# Substitutions in a minibinder against a Paenibacillus acyl carrier protein

The starting design is a 69-residue helical minibinder that rests two of its helices against an acyl carrier protein from Paenibacillus. All structures and outcomes here are computed predictions, and none has been measured experimentally.

Target sequence: MNQNNLSQDINIIRELISSLSEPSRSIDSITTELAIENDLGIDSLQFIRFILEAEERLNRNIFNVENIAEIVTVGDIFELIQK

Starting design: MSSEAEKIIELLRRFFDELESSDKEEARRRFKAKLLKAAPDLYPEIKREGGGEELAREVRRLIERLERR

Predicted structure:
Amino acid sequence: MNQNNLSQDINIIRELISSLSEPSRSIDSITTELAIENDLGIDSLQFIRFILEAEERLNRNIFNVENIAEIVTVGDIFELIQK
Amino acid sequence: MSSEAEKIIELLRRFFDELESSDKEEARRRFKAKLLKAAPDLYPEIKREGGGEELAREVRRLIERLERR
Repeated sequence: MNQNNLSQDINIIRELISSLSEPSRSIDSITTELAIENDLGIDSLQFIRFILEAEERLNRNIFNVENIAEIVTVGDIFELIQK
Repeated sequence: MSSEAEKIIELLRRFFDELESSDKEEARRRFKAKLLKAAPDLYPEIKREGGGEELAREVRRLIERLERR
């Protein structure tokens, strides 16, 4: 079905981050070095929503207690979905 | 009947189970801090997503467990 899934998965993640950012940002401005909370303004509640939507859209249980604790930047998320 | 609120609660239950079983103290502490920061907003969010009083009580119980541990 989705044979080139990584590229689609990355775009899904960027779309979600774009919509959940405070203030909201264009998808093109979501770069790997940006900090989820400090740069993008995604607080703990919005991050919970991000996790829920990401796992539903990707149809994968990606996140757990241990790896969530390691996430600081957008790039950290991309590294998790590439496994 | 599966609302967005129920999905959020199922996700939280999964993470709480993992939190209780994890050996990694630092990861547990950092995750706990994230949830406690979200706690004041979770209750109204559950109600806004159609969860009702039962699901709001579920979130409250989960957060109370987290504060004790």

On the binder's first helix, Leu11 lies against target Ile51 and Leu52, and Phe15 against target Ile51, Phe63 and Ile68. Binder Lys7 and Arg14 form salt bridges with target Glu56 and Glu55. On the second helix, Phe31 covers target Val65 and Ile68, Leu42 meets target Leu45, and Glu45 and Glu49 pair with target Arg49.

Each variant is built from and compared with the current lead, initially this design. Substitutions are always in the binder.

## 1. Positions 4, 15, 42 and 49

With tyrosine in place of Glu4, tryptophan in place of Phe15, lysine in place of Leu42 and arginine in place of Glu49, the variant scores far below the starting design and is dropped. No reliable pose emerges, so its contacts are unknown. Tryptophan may crowd the hydrophobic site, and the new arginine may repel target Arg49, but the effects cannot be separated.

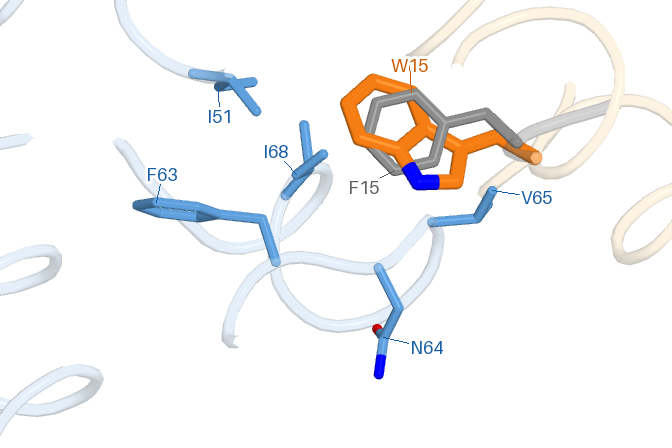
Tryptophan in place of Phe15 near target Ile51, Phe63 and Ile68, with the old side chain gray, the new one orange and target residues blue. Each close-up shows one of several predicted models, with close polar atoms joined by dashes; the text goes by what most predictions agree on, which may be fewer bonds.

## 2. Positions 4, 11 and 15

Tyrosine in place of Glu4, tryptophan in place of Leu11 and isoleucine in place of Phe15 give a poorer predicted binder, which is set aside. Its placement is again uncertain. Both side chains that met target Ile51 change shape, possibly spoiling the fit.

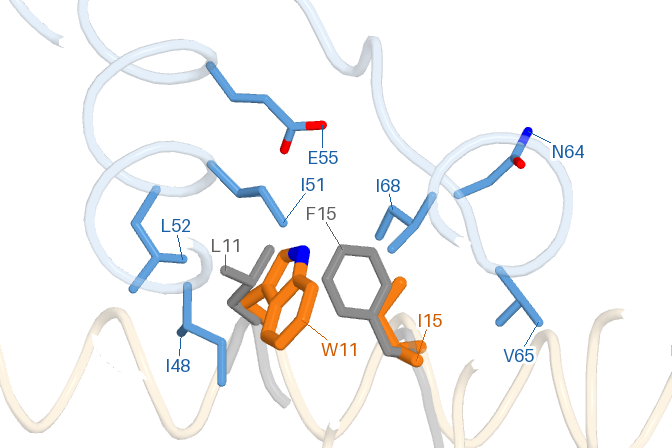
Tryptophan in place of Leu11 and isoleucine in place of Phe15, with target Ile51, Leu52 and Ile68.

## 3. Position 22

Valine in place of Ser22 leaves the prediction about level and is not kept. Either loop residue only grazes target Glu66, while binder Lys24 loses its salt bridge to that glutamate at no evident net cost.

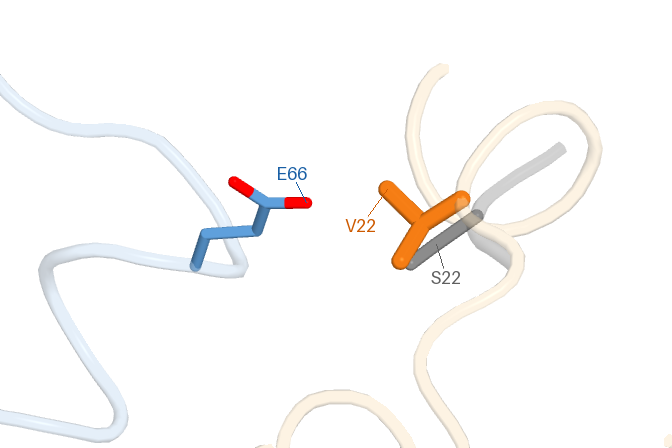
Valine in place of Ser22, beside target Glu66.

## 4. Position 40

Lysine in place of Pro40 is predicted to stabilize the complex greatly, and this variant becomes the current lead. Neither residue makes lasting contact with the target. Proline cannot donate a backbone hydrogen bond, so removing it may let the second helix settle differently.

The interface does shift: binder Leu12 and Phe15 now reach target Ile48, and binder Ile8 reaches target Arg49. Some peripheral contacts disappear, including binder Lys34's hydrogen bond to target Ser44.

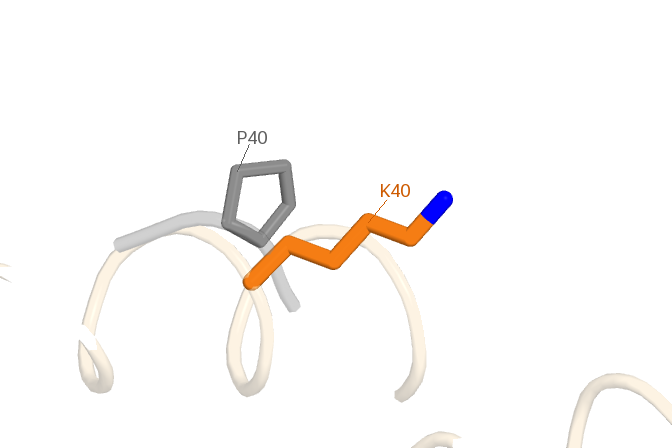
Lysine in place of Pro40, with no target residue near enough to draw.

## 5. Position 11

A variant with phenylalanine in place of Leu11 scores far below the current lead and is discarded. The ring keeps leucine's contacts with target Ile51 and Leu52 and adds Ile48. However, binder Leu12 and Phe15 lose Ile48, and binder Lys7 loses Leu52, suggesting that the larger side chain displaces its neighbors.

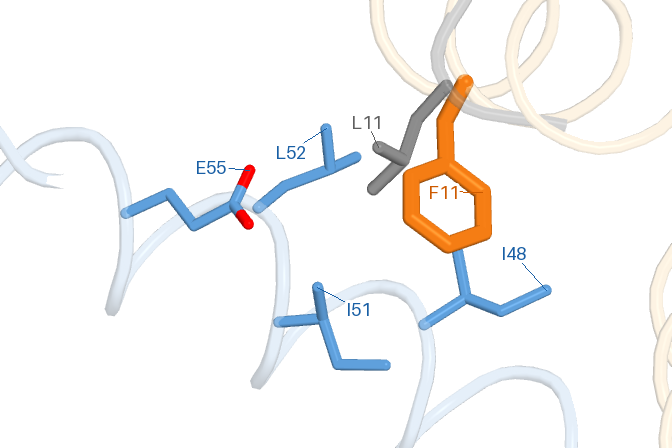
Phenylalanine in place of Leu11, among target Ile48, Ile51, Leu52 and Glu55.

## 6. Positions 7 and 8

Arginine in place of Lys7 and leucine in place of Ile8 yield a better predicted binder, which takes over as the current lead. Arginine preserves the salt bridge to target Glu56 and also lies against its side chain. Leucine, branching farther from the backbone, reaches target Ile48 and Leu52 where isoleucine met only Arg49. Either change, or both, could explain the gain.

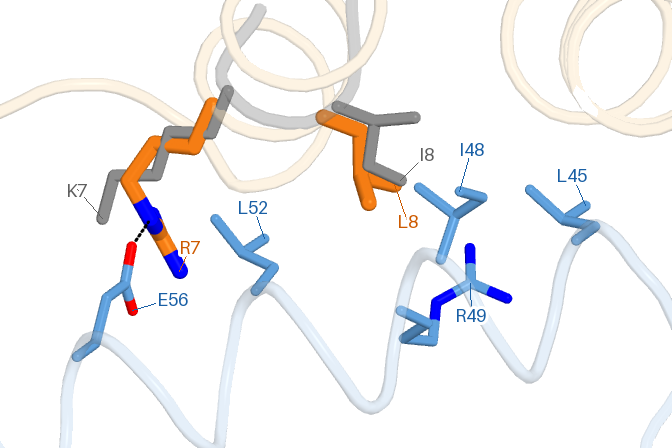
Arginine in place of Lys7 and leucine in place of Ile8, with target Ile48, Arg49, Leu52 and Glu56.

## 7. Positions 12, 17 and 24

With methionine in place of Leu12, glutamate in place of Asp17 and aspartate in place of Lys24, the variant scores above the current lead and replaces it. Methionine meets target Ile48 as leucine did, position 17 stays clear of the target, and position 24 largely withdraws from target Glu66. These contacts do not explain the improvement, though glutamate generally suits a helix better than aspartate.

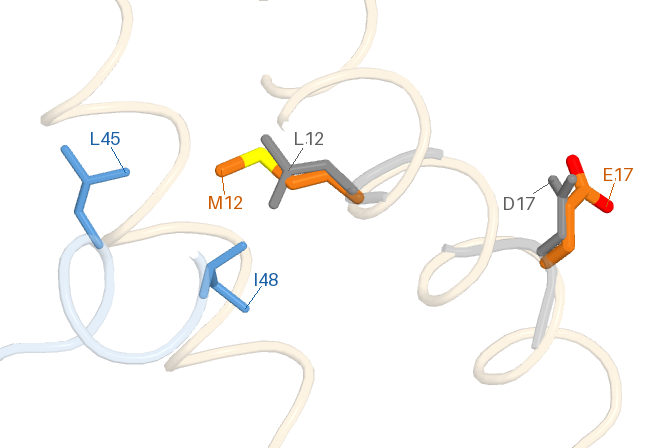
Methionine in place of Leu12 and glutamate in place of Asp17, with target Leu45 and Ile48.

## 8. Positions 10, 11 and 18

Alanine in place of Glu10, histidine in place of Leu11 and glycine in place of Glu18 are predicted to destabilize the complex severely, and none is kept. Position 10 remains out of contact. Histidine hydrogen-bonds to target Glu55 but gives up Ile51, bringing a polar ring to a hydrophobic patch. Glycine loses glutamate's contact with target Asn64 and its hydrogen bond to the Val65 backbone, and may also loosen the helix.

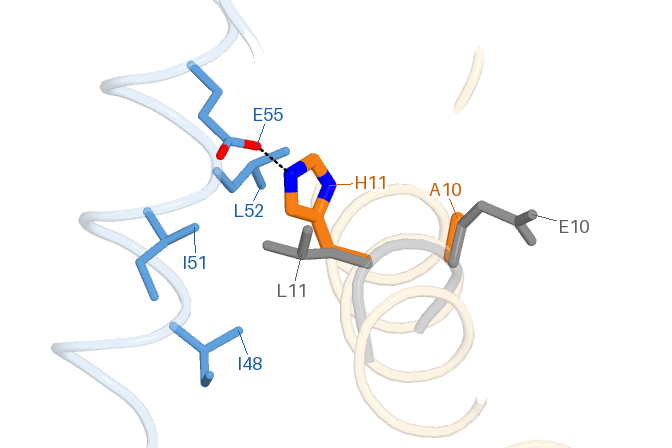
Histidine in place of Leu11 and alanine in place of Glu10, with target Ile51, Leu52 and Glu55.

## 9. Positions 15 and 38

Proline in place of Phe15 and glutamine in place of Ala38 make a much poorer predicted binder, which is dropped. It has no dependable pose. Proline removes the ring that spanned target Ile48, Ile51, Phe63 and Ile68 and probably distorts the helix. Glutamine may be too large where alanine met target Ser44 and Leu45.

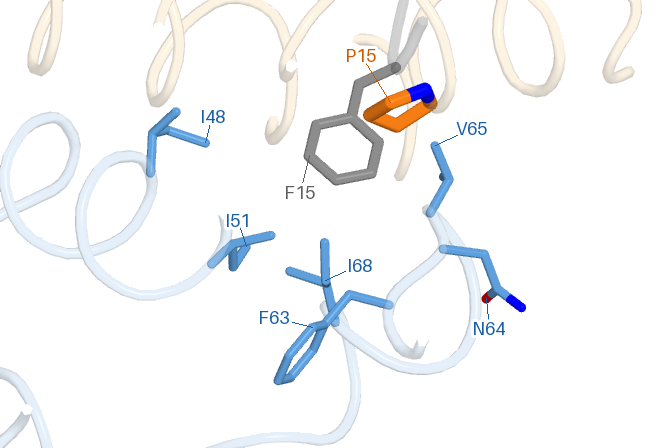
Proline in place of Phe15, overlaid on the earlier design's pose, with target Ile48, Ile51, Phe63 and Ile68.

## 10. Position 18

Aspartate in place of Glu18 scores about the same as the current lead, which stays. The shorter acid still touches target Val65 but loses the backbone hydrogen bond and the contact with Asn64. A new hydrogen bond from binder Ser22 to target Glu66 may compensate.

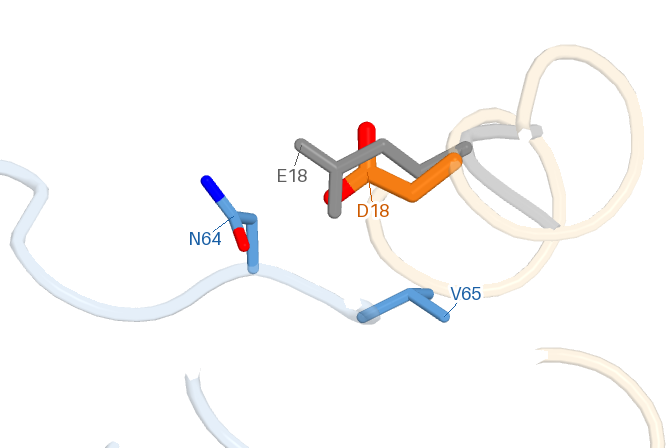
Aspartate in place of Glu18, beside target Asn64 and Val65.

## 11. Position 11

Methionine in place of Leu11 is predicted to destabilize the complex and is not adopted. It touches the same target residues, Ile51 and Leu52, while binder Arg30 loses its hydrogen bond to the target Ala69 backbone. That bond also vanishes with aspartate at position 18 without a net penalty, so a likelier explanation is that leucine's compact, branched shape fits better.

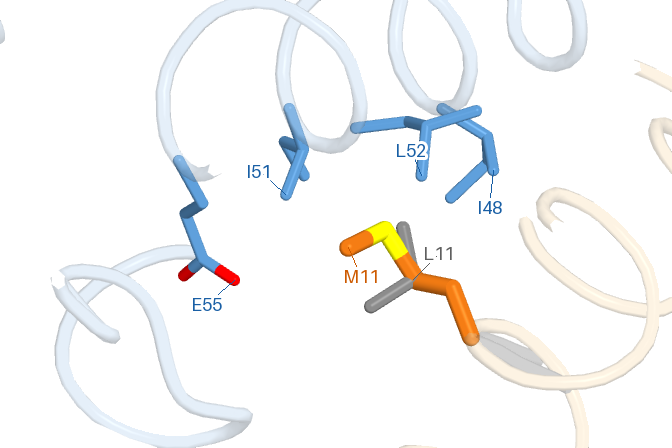
Methionine in place of Leu11, with target Ile48, Ile51, Leu52 and Glu55.

## 12. Position 34

Arginine in place of Lys34 makes no clear difference to predicted binding, and the current lead stands. Lysine only brushes target Glu37 and Ser44, whereas arginine lies against target Phe47. The new contact brings no net benefit.

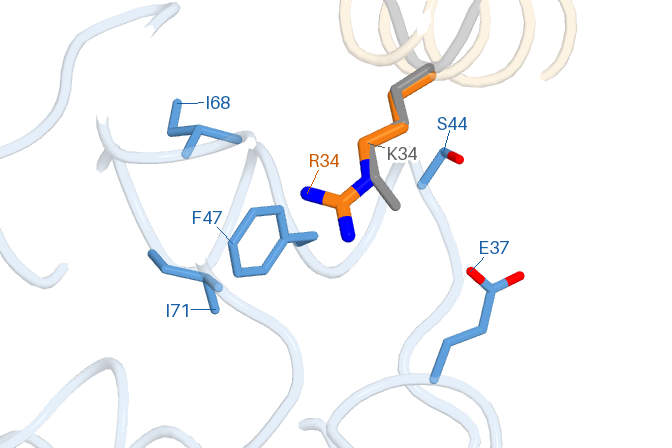
Arginine in place of Lys34, with target Glu37, Ser44 and Phe47.

## 13. Positions 22, 27, 34 and 61

This variant has valine in place of Ser22, isoleucine in place of Ala27, isoleucine in place of Lys34 and glutamate in place of Arg61. It scores above the current lead and succeeds it.

Val22 now rests on target Val65 and Glu66, Ile27 settles on target Ala69, and binder Phe15 extends to target Asn64 and Val65. Ile34 makes only glancing contact, and binder Glu61, on the third helix, makes no steady contact. Added hydrophobic cover at this edge plausibly helps, but no substitution can be singled out, and Val22 alone was neutral in the starting design.

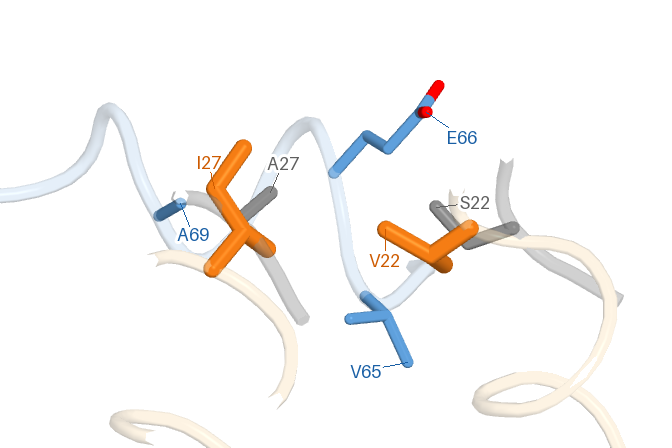
Isoleucine in place of Ala27 and valine in place of Ser22, with target Val65, Glu66 and Ala69.

## 14. Positions 23, 27, 31 and 42

Serine in place of Asp23, lysine in place of Ile27, methionine in place of Phe31 and phenylalanine in place of Leu42 leave predicted binding essentially unchanged and are not carried forward. Met31 still covers target Val65 and Ile68, Phe42 still meets target Leu45, and Ser23 stays off the interface. Lys27 gains a salt bridge to target Glu70, but binder Glu4 loses one to target Arg49, so gains and losses may cancel.

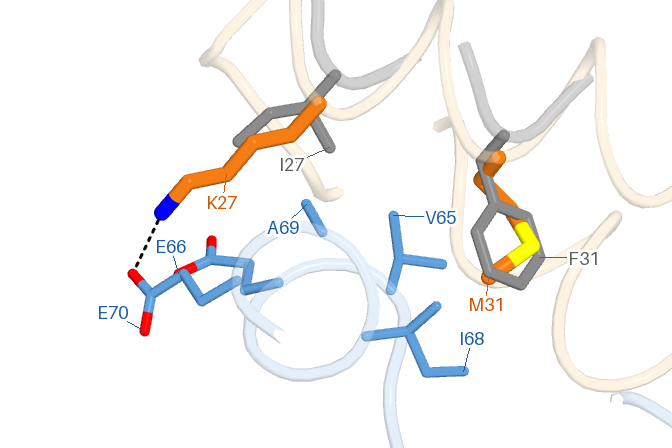
Lysine in place of Ile27 and methionine in place of Phe31, with target Val65, Ile68, Ala69 and Glu70.

## 15. Positions 18, 22, 34 and 38

With tyrosine in place of Glu18, serine in place of Val22, arginine in place of Ile34 and threonine in place of Ala38, the variant scores far below the current lead and is discarded. Tyrosine lacks the hydrogen bond to the target Val65 backbone, and serine loses valine's contacts. Arginine again finds target Phe47, while threonine trades target Ser44 for Ile48.

Distant contacts also lapse, including binder Arg14's hydrogen bond to target Asn61. Extra bulk at position 18 or 38 may be shifting the whole binder.

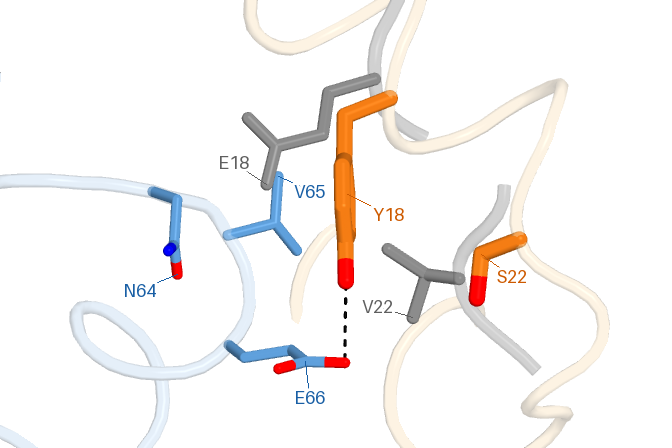
Tyrosine in place of Glu18 and serine in place of Val22, with target Asn64, Val65 and Glu66.

## 16. Positions 11 and 41

Phenylalanine in place of Leu11 and glutamate in place of Asp41 produce a far poorer predicted binder, so neither is retained. The ring again reaches target Ile48 while binder Phe15 loses it. Glu41 adds a hydrogen bond to the target Leu45 backbone but remains near the like charge of target Asp43. Phenylalanine was very costly alone, making it the likelier cause.

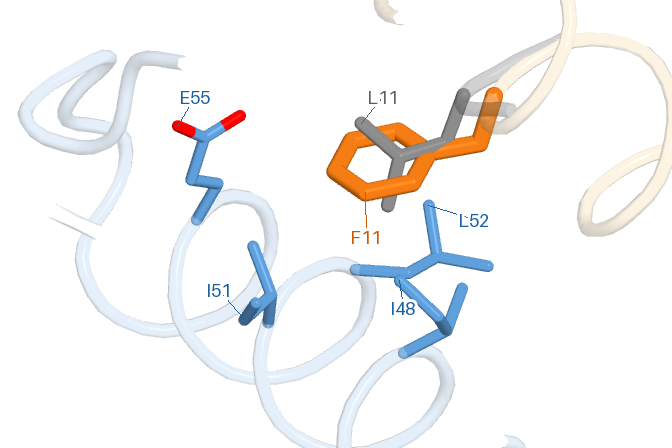
Phenylalanine in place of Leu11, with target Ile48, Ile51, Leu52 and Glu55.

## 17. Positions 4, 14 and 45

Alanine in place of Glu4, isoleucine in place of Arg14 and tyrosine in place of Glu45 are predicted to destabilize the complex strongly and are dropped. Both binder glutamates had formed salt bridges with target Arg49. Arg14 had paired with target Glu55 and hydrogen-bonded to Asn61 and the Phe63 backbone. The replacements supply none of these interactions, though the cost of each loss is unresolved.

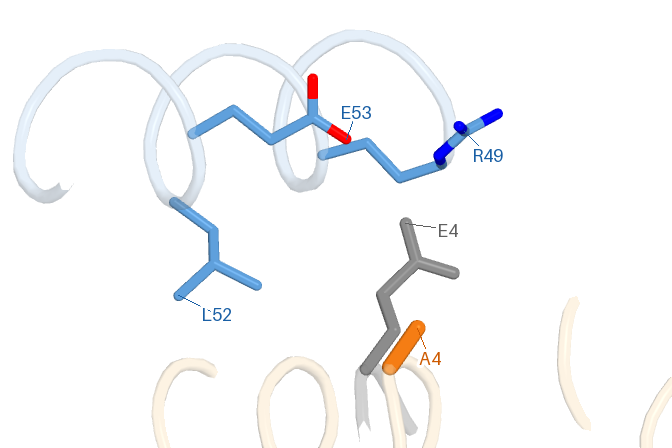
Alanine in place of Glu4, with target Arg49, Leu52 and Glu53.

## 18. Positions 7 and 8

Phenylalanine in place of Arg7 and glutamate in place of Leu8 score far below the current lead, which is retained. Phenylalanine keeps contact with target Leu52 but cannot pair with Glu56. Glutamate gains a salt bridge to target Arg49 while abandoning Ile48 and Leu52. The new ion pair apparently cannot offset these combined losses.

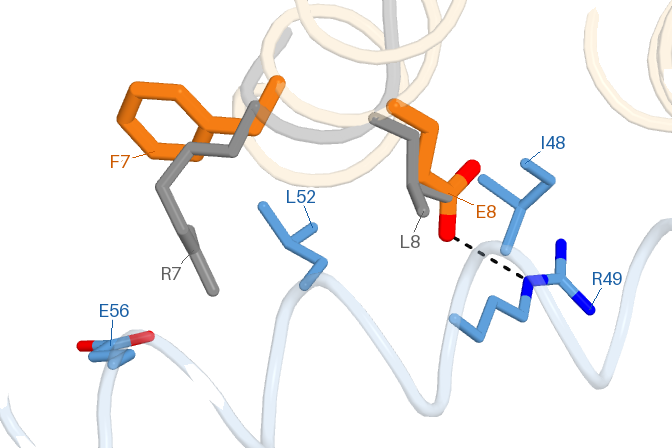
Phenylalanine in place of Arg7 and glutamate in place of Leu8, with target Ile48, Arg49, Leu52 and Glu56.

## 19. Positions 35 and 37

Methionine in place of Leu35 and valine in place of Lys37 score on a par with the current lead and are not kept. Methionine engages target Ile48 more fully than leucine, and valine meets target Ser44 as lysine did. Binder Phe15 meanwhile loses target Ile48 and Val65, so packing seems merely redistributed.

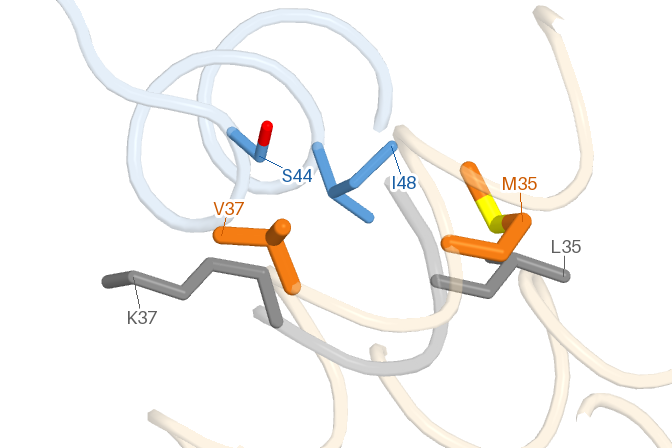
Methionine in place of Leu35 and valine in place of Lys37, with target Ser44 and Ile48.

## The final design and what the target favors

The best design is variant 13, which accumulates the substitutions of variants 4, 6, 7 and 13. It is a far better predicted binder than the starting design, and its interface is modelled with confidence.

Final sequence: MSSEAERLIELMRRFFEELESVDDEEIRRRFKAILLKAAKDLYPEIKREGGGEELAREVRELIERLERR

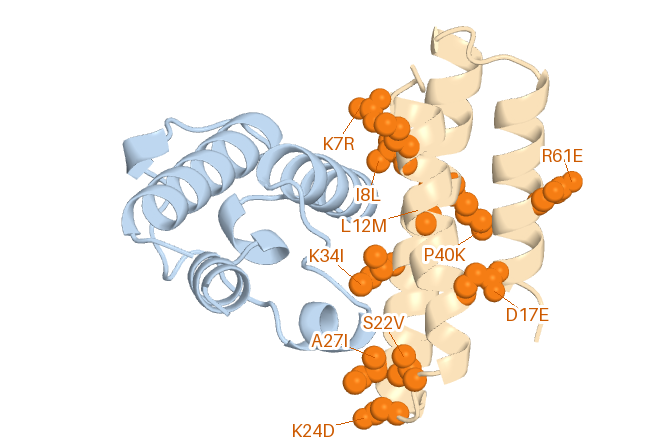
The final complex, with the target pale blue, the binder pale orange and side chains that differ from the start as orange spheres.

The predictions favor a closely fitted hydrophobic center over target Ile48, Ile51, Leu52, Phe63 and Ile68, supplied by binder Leu8, Leu11 and Phe15. The evidence is firmest for leucine at position 11, where methionine and phenylalanine each score lower on their own. Phe15 was only replaced alongside other residues, but no such variant gave a reliable pose.

Around this center, the predictions favor complementary charges: binder Arg7 for target Glu56, binder Arg14 for target Glu55 and nearby hydrogen-bond acceptors, and binder glutamates at 4 and 45 for target Arg49. Either acid serves at binder position 18, near target Val65. The edges appear more tolerant, with nonpolar residues at binder positions 22, 31 and 42 and isoleucine or lysine at 27.

The features to avoid, by these predictions, are proline at position 40 or elsewhere in a contacting helix, an aromatic ring at 11, and polar residues over the hydrophobic center. Enlarging Ala38 also warrants caution, since it occurred only in much lower-scoring variants.